Target, the Paraglomus protein 9143_t:CDS:1 (possibly a single domain of it): MPKASKNSRKQPTTHTIPKQTTKPDKKSTKEPKRPRSAFLYFCSEKREEVKKQHPSMKLGDTQRVLGEMWRNLSEAEKTPYNKLAVTDKKRYEDEKADKAKH

Starting antibody Fv: VH: QVQLVQSGGEVKKPGASVKVSCKASGYTSSFLAASWVRQAPGQGLEWMGWILGYIGYTKYAQKVQGRVSMTIDTHTSTANMELRSLRSDDTAVYYCAKAGFALVGGRWLFDMAVWGQGTTVTVSS VL: DVVMTQSPLSLPVTLGQPASISCRSSQSLVDGNGKSYLSWFQQRPGQSPRRLIYKASNRDSGVPDRFSGSGSGTDFTLKISRVEAEDVGVYYCMQYFHDPYTFGGGTKVEIK

Here is the predicted structure of the unmutated complex.
């Protein structure tokens, strides 16, 4: 699990598409990706399981089910996702500070 | 805060059917799954079944299997339970409950996070 | 069916004193990650049930901190640290790990 604060748009971890081949070019004018929330990390982990169990469920309905699952987590159960979000926020802030130097 | 408001009480004769409705109101984005529980006079709580919306996936208690139908309309936030071929021992208060969701080992588990006010159904001959 | 056994069935308590309610399951309610799918409900006289505790030990929103749940697997306890008059009612445990979902028989808490 990441050790640093995170809450940014750059995507990591438990989804179907890694982002390692994105363009790490200092000449880019694009803002760093916004921090990902704890909920979005949870969704990335659980979406495939929900889709496997209910392949005919529409995308909007899957998102609503994920929301209800999140609301029913205890604080202890949310902790791993909160840690990921804190780490990603640190990533975003570091990238934003780096861009401001240039 | 979500509230579940149920339809009014009913008096029925044996052999009839009853439909109890349950509508989510207040500030909520969804009513996706419901459980139904009944309580006979002076008795404890008895689970009747649950329904997950979208495809109408249900699980019913064996005691009412074949006599019960549950639906939920996620667009109107309304759950319905119909109990057919009523008997005197179906006299009870019927509760709906909004589910708390968990997915464990590929199985849905539905807690009973929010309860309706109850609907009294009296079956008398 | 999983049998949920509550004790005591009747619990007269003195205001301000602690109360403890036991719930035992005939089968384990714990998953591979250590979570137990056991909830506690309060039913005040003339009212519908209200969830107090979910997943054995998590207090629901708006539930006073004098209520606590503990236990795992098959043995569970609901405690009220200092009983208030508004705590009169019947308390039920429920398992929702095995089909069909089953409740305990209830524990009636009353002021003596």
């Amino acid at each position: 699990m990441p050790k640093a604060s995170k809450n940014s748009r750059k995507q990591p971890t438990t989804h179907t598409i890694p982002k390692q081949t994105t363009k790490p070019d200092k000449k880019s004018t694009k803002e760093p990706k916004r921090p990902r929330s704890a909920f979005l990390y949870f969704c990335s982990e659980k979406r495939e399981e929900v889709k496997k169990q209910h392949p005919s469920m529409k995308l909007g309905d899957t998102q609503r089910v994920l929301g209800e699952m999140w609301r029913n987590l205890s604080e202890a159960e949310k902790t791993p996702y909160n840690k990921l979000a804190v780490t990603d926020k640190k990533r975003y802030e570091d990238e934003k500070a780096d861009k401001a130097k240039h | 805060q979500v509230q579940l408001v149920q339809s009014g009480g009913e008096v029925k004769k044996p052999g009839a059917s009853v439909k109890v409705s349950c509508k989510a109101s207040g500030y909520t984005s969804s009513f996706l799954a419901a459980s139904w529980v009944r309580q006979a006079p002076g008795q404890g709580l008895e689970w009747m079944g649950w329904i997950l919306g979208y495809i109408g996936y249900t699980k019913y208690a064996q005691k009412v299997q074949g006599r019960v139908s549950m639906t939920i309309d996620t667009h109107t936030s309304t759950a319905n339970m119909e109990l057919r071929s009523l008997r005197s021992d179906d006299t009870a208060v019927y509760y709906c409950a909004k589910a708390g969701f968990a997915l464990v080992g590929g199985r849905w588990l539905f807690d009973m996070a929010v309860w309706g006010q109850g609907t009294t159904v009296t079956v008398s001959s | 069916d999983v049998v949920m056994t509550q004790s005591p069935l009747s619990l007269p308590v003195t205001l301000g004193q602690p109360a403890s309610i036991s719930c035992r399951s005939s089968q384990s309610l714990v998953d591979g990650n250590g979570k137990s799918y056991l909830s506690w409900f309060q039913q005040r006289p003339g009212q519908s049930p209200r969830r107090l505790i979910y997943k054995a030990s998590n207090r629901d929103s708006g539930v006073p901190d004098r209520f606590s749940g503990s236990g795992s697997g098959t043995d569970f306890t609901l405690k009220i640290s200092r009983v208030e008059a508004e705590d009169v009612g019947v308390y039920y445990c429920m398992q929702y790990f095995h089909d069909p979902y089953t409740f305990g028989g209830g524990t009636k808490v009353e002021i003596k």

The site is largely helical. It offers hydrophobic side chains (Val50, Met57, Val65, Met69) among polar and charged ones, including Glu49, His54, Asp61, Arg64, Glu68, Asn72, Ser74 and Glu77. Binder residues are marked HC for heavy chain or LC for light chain and numbered sequentially along each chain; unmarked residues belong to the target.

At the start, HC Phe101, HC Leu103 and HC Trp108 of CDR-H3 together cover Val50, Val65 and Met69. HC Lys98 pairs with Glu68, and LC Lys55 with Glu77. Every structure described here, and every gain, loss or neutral effect, is estimated by computation rather than measured. Each trial mutates the parent, meaning the best design so far.

What happens on mutating HC Leu52 to Arg and LC Asn58 to Lys?

Result: The pair is strongly disfavored by the calculation. In the parent, HC Leu52 of CDR-H2 has no stable target contact, while LC Asn58 of CDR-L2 rests against Ser74. The variant cannot be placed reliably on the target, so contacts do not explain the loss.

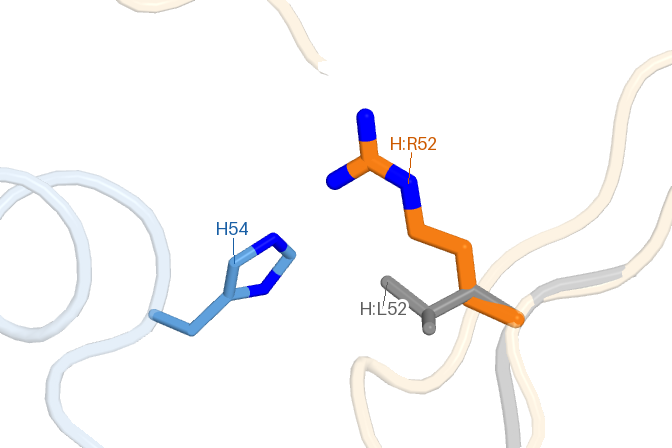
HC Leu52 to Arg is overlaid on the parent's pose, with the old side chain gray, the new one orange and target His54 blue. In every panel, a dashed line is a polar contact in that particular model; only those that persist from model to model count as bonds in the text.

How does the design respond to HC Phe101 to Met with HC Leu103 to Glu?

Result: It scores far below the parent. HC Phe101 normally lies across Val65, Glu68 and Met69, and HC Leu103 against Glu49 and Val50. No dependable binding geometry emerges for the variant. Losing the ring and bringing a negative charge near Glu49 are both plausible costs.

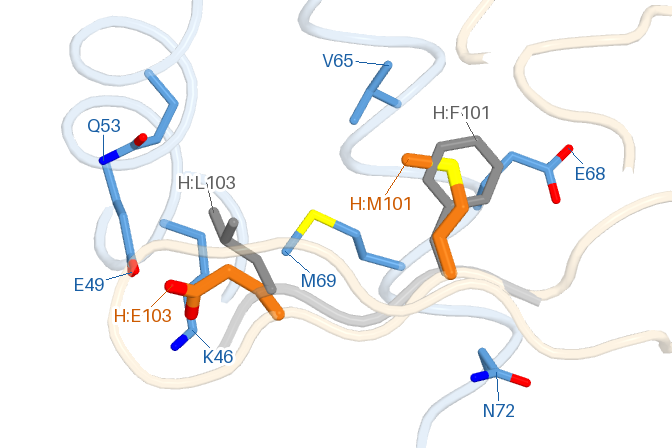
HC Phe101 to Met and HC Leu103 to Glu are overlaid on the parent's pose near Glu49, Val65, Glu68 and Met69.

What is the effect of HC Leu32 to Gly with HC Tyr54 to Ile?

Result: The combination is predicted to impair binding. In CDR-H1, HC Gly32 gives up leucine's contacts with Arg64, Val65 and Glu68. The binder shifts, and HC Ile54 of CDR-H2 takes over that patch, whereas the tyrosine lay against Asp61. Some contacts form elsewhere, but HC Phe101 loses its backbone hydrogen bond to Asn72 and HC Trp108 leaves Met69. Filling the vacated space may pull CDR-H3 out of position.

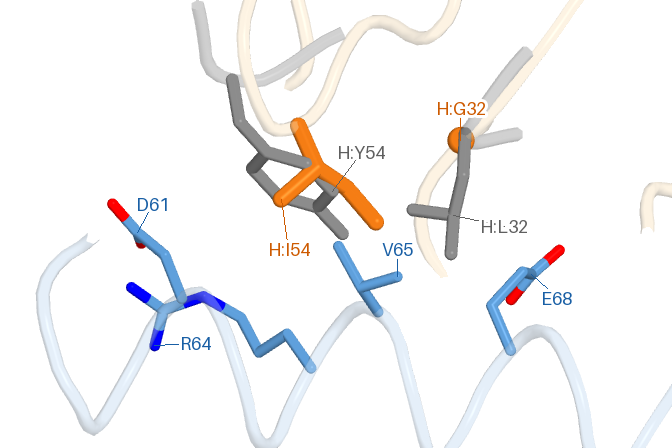
HC Leu32 to Gly and HC Tyr54 to Ile appear in the variant's pose with Asp61, Arg64, Val65 and Glu68.

What follows from HC Ala99 to Tyr and LC Tyr54 to Leu?

Result: These mutations are computed to be highly unfavorable. HC Ala99 of CDR-H3 only grazes Glu68, and the framework residue LC Tyr54 skims Asn72, Leu73 and Ser74. There may be too little room for a ring at HC 99, though the variant's placement is too uncertain to tell.

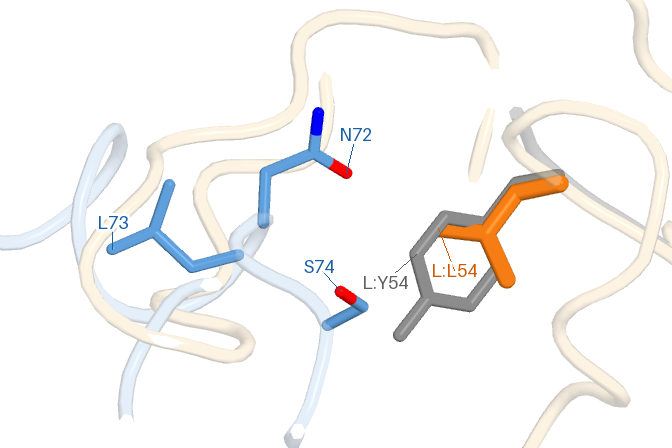
LC Tyr54 to Leu is overlaid on the parent's pose beside Asn72, Leu73 and Ser74.

How do HC Tyr57 to Arg and HC Lys98 to Ser fare?

Result: They are predicted to be very harmful, and no reliable complex emerges. HC Tyr57 of CDR-H2 only brushes His54, but HC Lys98 of CDR-H3 forms a salt bridge with Glu68. Short, neutral serine cannot replace that pairing, which may account for part of the loss.

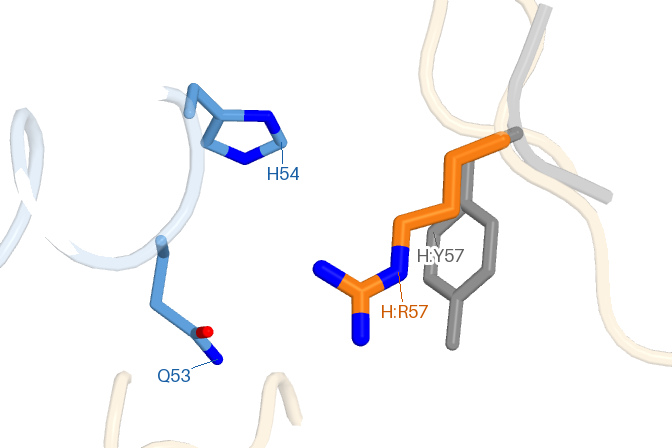
HC Tyr57 to Arg is shown with Gln53 and His54.

What does HC Tyr54 to Ile do alongside HC Ile55 to Val?

Result: The pair is favored by the calculation, and this variant replaces the starting design as parent. HC Ile54 keeps the contact with Asp61 and adds Met57, a good partner for an aliphatic side chain. HC Val55 settles against His54, which isoleucine had scarcely reached. HC Tyr57 also closes on His54, and HC Leu103 gains Gln53. The two smaller residues may together let CDR-H2 sit more snugly.

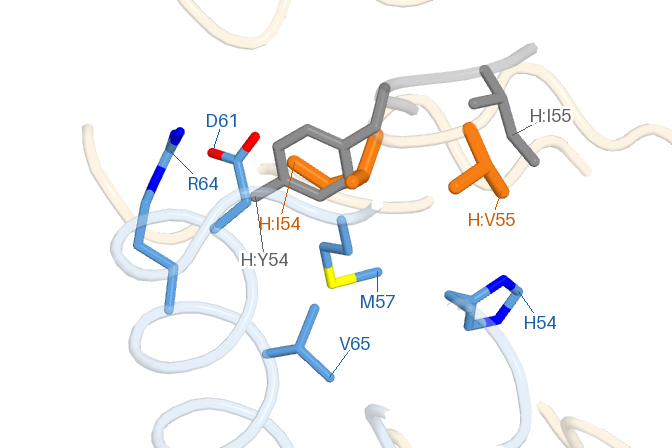
HC Tyr54 to Ile and HC Ile55 to Val appear in the variant's pose with His54, Met57 and Asp61.

What happens with HC Leu32 to Tyr and HC Ala99 to Tyr?

Result: The variant scores far below the new parent. HC Tyr32 retains Arg64 but trades leucine's hydrophobic contact with Val65 for Glu68. HC Tyr99 finds no lasting partner, where alanine lightly touched Glu68. Both trials containing HC Tyr99 fare badly, which suggests a poor fit, though neither isolates it.

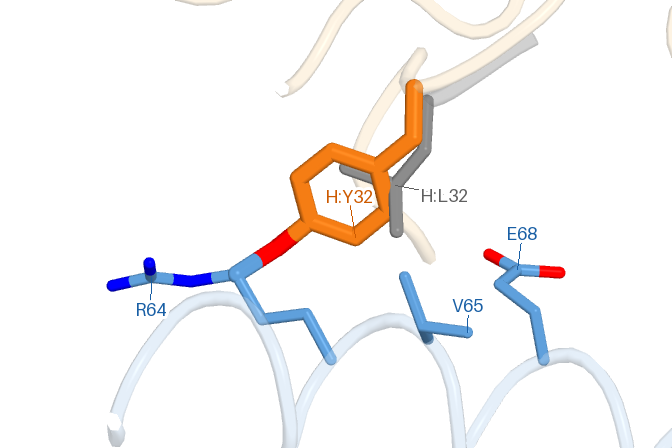
HC Leu32 to Tyr is shown with Arg64, Val65 and Glu68.

How does the design respond to HC Ile54 to Gly with HC Val55 to Ile?

Result: The change is computed to be unfavorable. HC Gly54 loses Met57 and hardly reaches Asp61. HC Ile55 keeps His54 and picks up Met57, but HC Leu103 loses Gln53. A larger neighbor apparently cannot make up for the missing side chain at HC 54.

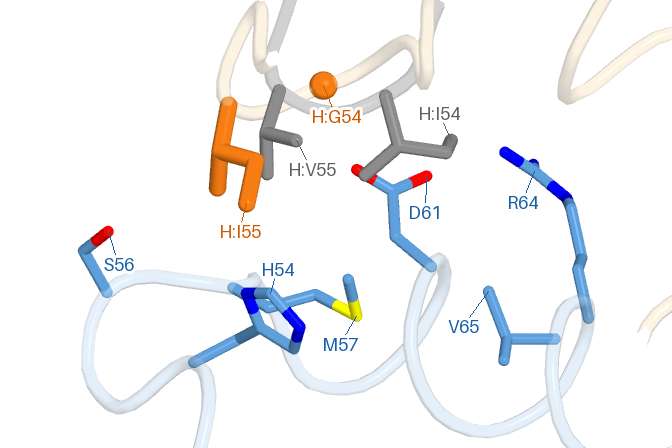
HC Ile54 to Gly and HC Val55 to Ile are shown with His54, Met57 and Asp61.

What is the effect of HC Ile54 to Tyr with LC Tyr54 to Thr?

Result: This pair is predicted to impair binding. HC Tyr54 spreads over Asp61, Arg64 and Val65, leaving Met57 to HC Val55. LC Thr54 drops the contact that tyrosine makes with Ser74 in the parent, and LC Asn58 loses Ser74 too. The looser light-chain edge may contribute, but either mutation could be responsible.

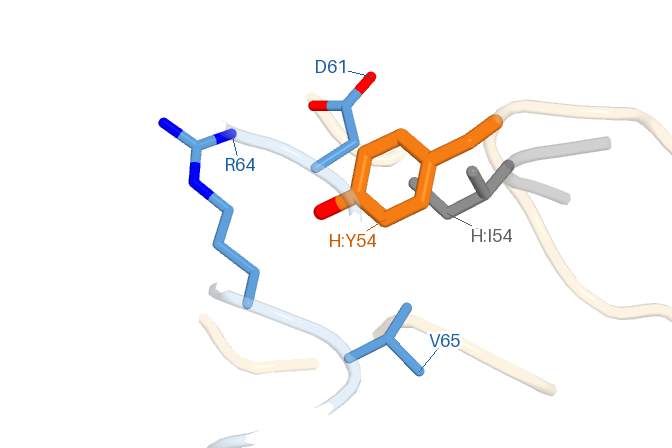
HC Ile54 to Tyr appears in the variant's pose with Asp61, Arg64 and Val65.

What follows from HC Ser29 to Asp and HC Val55 to Leu?

Result: They are predicted to be harmless but bring no clear gain, so the parent stays. In CDR-H1, HC Asp29 turns a glancing contact with Arg64 into a backbone hydrogen bond, and HC Tyr57 gains a hydrogen bond to His54. HC Leu55 holds His54 and adds Met57, while HC Ile54 exchanges Met57 for Arg64. The packing seems mostly to be redistributed.

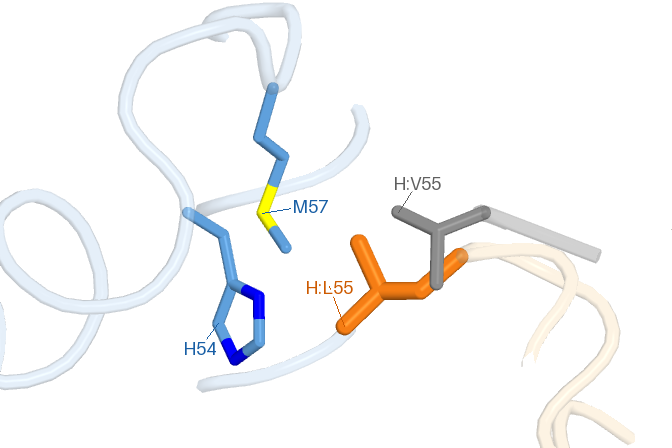
HC Val55 to Leu is shown with His54 and Met57.

How do HC Phe101 to Lys and LC Tyr54 to Ser fare?

Result: They are strongly disfavored by the calculation, leaving no trustworthy pose. The mutations remove one ring from Val65, Glu68 and Met69 and another from Ser74. Lysine could in principle pair with Glu68, but its charge probably suits the neighboring valine and methionine poorly.

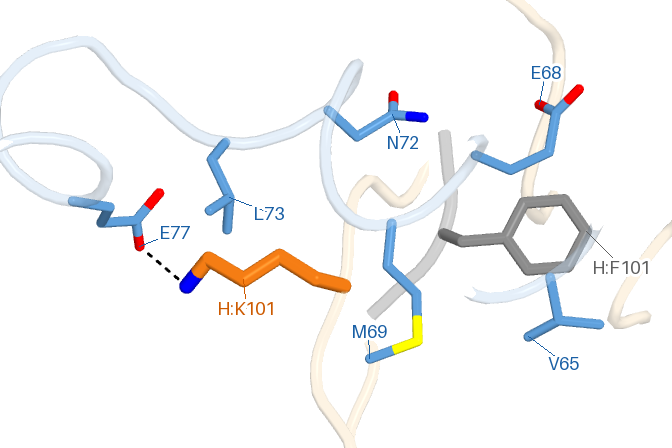
HC Phe101 to Lys is shown with Val65, Glu68, Met69 and Asn72.

What happens with HC Leu103 to Phe and LC Lys35 to Ile?

Result: The pair is predicted to improve binding, and both mutations join the parent. HC Phe103 keeps Glu49, Val50 and Gln53 and extends to Met69, while HC Trp108 gains Val50. In CDR-L1, LC Ile35 still touches Glu77 but gives up lysine's salt bridge to it. Fuller coverage of the hydrophobic patch may outweigh that loss, although the mutations are not tested separately.

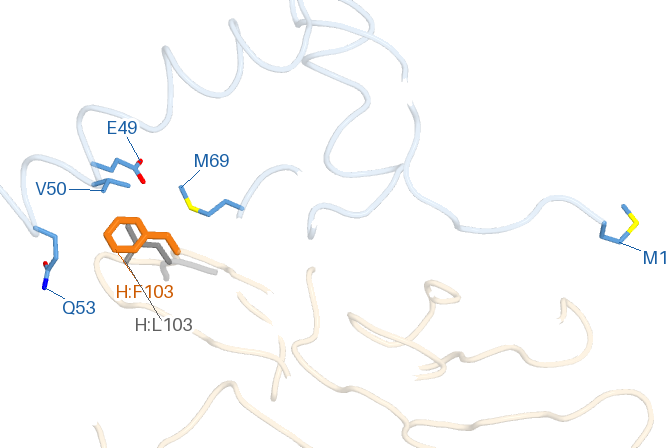
HC Leu103 to Phe is shown with Glu49, Val50, Gln53 and Met69.

What does HC Phe101 to Trp do alongside HC Phe103 to Asp?

Result: The variant scores far below the updated parent. HC Trp101 covers the same residues as phenylalanine but loses the backbone hydrogen bond to Asn72. HC Asp103 keeps Met69 and forms a salt bridge with Lys46, yet leaves Val50 and Gln53 and sits near the like-charged Glu49. HC Trp108 loses Met69 and its hydrogen bond to His54. Repulsion and disturbed packing probably outweigh the new bridge.

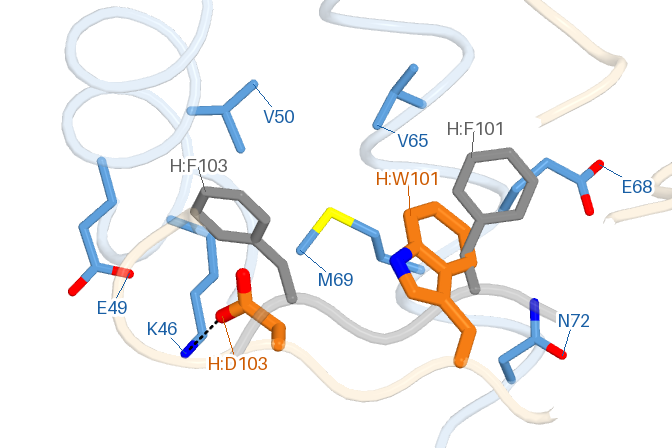
HC Phe101 to Trp and HC Phe103 to Asp are shown with Lys46, Glu49, Val65, Met69 and Asn72.

What is the effect of HC Phe101 to Lys with HC Gly106 to Thr?

Result: These CDR-H3 mutations are computed to be highly unfavorable. The binder adopts another pose, with HC Lys101 paired to Glu77 instead of covering Val65, Glu68 and Met69. Where glycine only skimmed Gln53, HC Thr106 meets Lys46, Glu49, Val50 and Met69, and makes hydrogen bonds with Glu49 and His54. These new contacts apparently do not compensate for the lost arrangement.

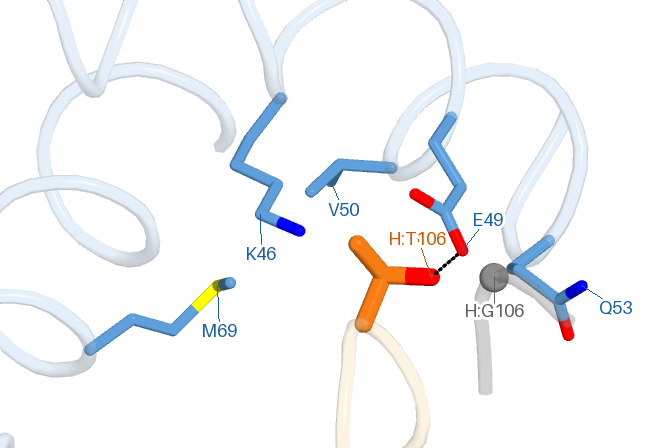
HC Gly106 to Thr appears in the variant's pose with Lys46, Glu49, Val50 and Met69.

How does the design respond to HC Lys98 to Met with HC Phe101 to Tyr?

Result: The pair is predicted to be very harmful, and the binder's position becomes uncertain. Methionine resembles lysine in shape but cannot form the salt bridge with Glu68. Tyrosine adds a polar hydroxyl to the ring that lay on Val65 and Met69. Either change could be costly, despite the similar sizes.

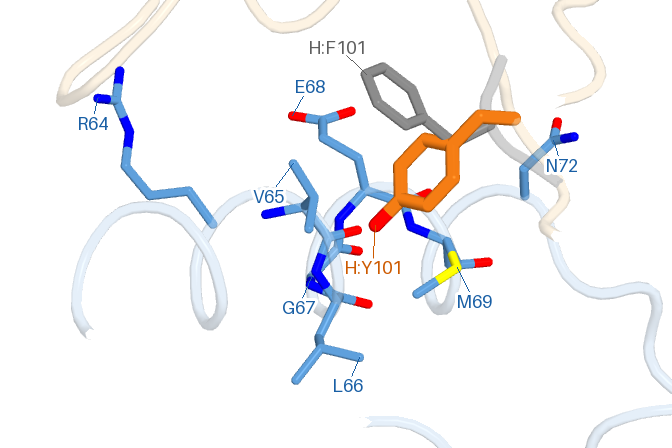
HC Phe101 to Tyr is overlaid on the parent's pose near Val65, Glu68, Met69 and Asn72.

What follows from HC Gly100 to Ser and LC Asn58 to Tyr?

Result: The combination is disfavored by the calculation. HC Ser100 of CDR-H3 presses on Asn72, which glycine only grazed, and LC Tyr58 adds Ala76 to the existing Ser74 contact. However, LC Arg51 and LC Lys55 both lose hydrogen bonds to Asn72, and HC Ile54 loses Met57. The extra bulk may disrupt the polar network around Asn72.

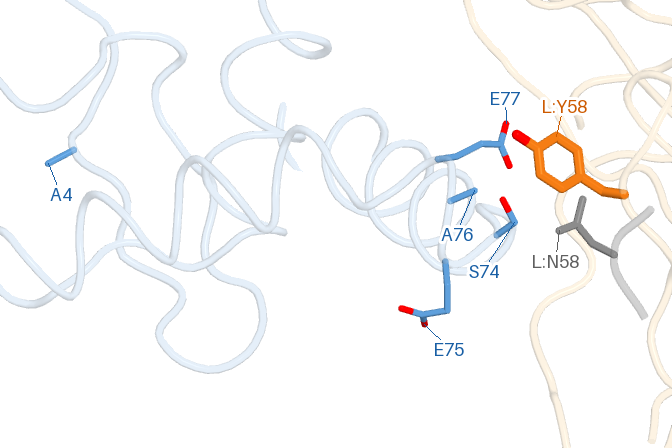
LC Asn58 to Tyr is shown with Ser74, Glu75, Ala76 and Glu77.

How do LC Lys55 to Asp and LC Ser57 to Gly fare?

Result: This CDR-L2 variant scores far below the parent and has no well-defined pose. LC Lys55 normally pairs with Glu77 and donates a hydrogen bond to the backbone of Asn72. Aspartate can do neither and would likely repel Glu77. LC Ser57 has no persistent target contact, though glycine there could loosen the loop.

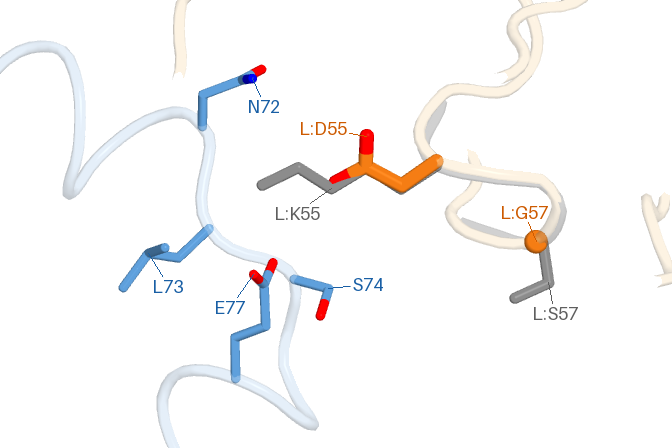
LC Lys55 to Asp and LC Ser57 to Gly are overlaid on the parent's pose near Asn72, Ser74 and Glu77.

The best design overall carries HC Tyr54 to Ile, HC Ile55 to Val, HC Leu103 to Phe and LC Lys35 to Ile. It scores far above the start, and its interface is predicted with moderate confidence.

Final design: VH: QVQLVQSGGEVKKPGASVKVSCKASGYTSSFLAASWVRQAPGQGLEWMGWILGIVGYTKYAQKVQGRVSMTIDTHTSTANMELRSLRSDDTAVYYCAKAGFAFVGGRWLFDMAVWGQGTTVTVSS VL: DVVMTQSPLSLPVTLGQPASISCRSSQSLVDGNGISYLSWFQQRPGQSPRRLIYKASNRDSGVPDRFSGSGSGTDFTLKISRVEAEDVGVYYCMQYFHDPYTFGGGTKVEIK

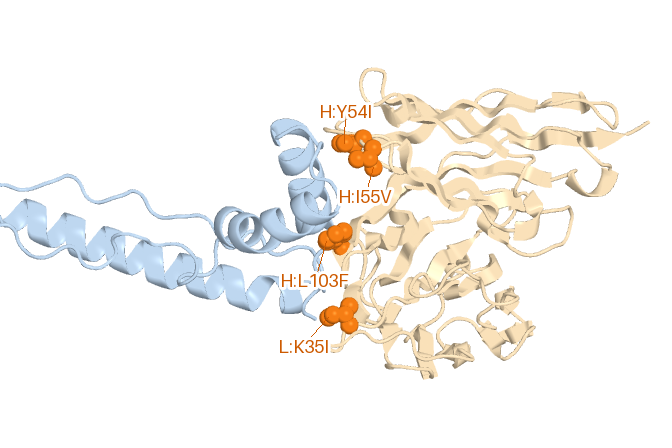
The final complex shows the target in pale blue, the binder in pale orange and the side chains changed from the start as orange spheres.

Against this target, the predictions favor an aromatic CDR-H3 over the Val50, Val65 and Met69 patch, supplied by HC Phe101, HC Phe103 and HC Trp108, the last of which is never mutated. Every variant replacing HC Phe101 scores far lower, although each carries a second mutation. Alongside this core they favor aliphatic side chains: HC Leu32 on Arg64 and Val65, HC Ile54 on Met57 and Asp61, and valine at HC 55, where leucine also seems tolerated.

The favored designs keep positive charges at HC Lys98 and LC Lys55, opposite Glu68 and Glu77, whereas the charge at LC 35 appears dispensable. They also preserve the hydrogen bonds to Asn72 and the contacts of LC Tyr54 and LC Asn58 with Ser74. As far as paired mutations can show, the predictions argue against acidic residues at HC 103 or LC 55, glycine at HC 32 or HC 54, tyrosine at HC 99, and new contacts gained at the expense of the aromatic core or the Asn72 network.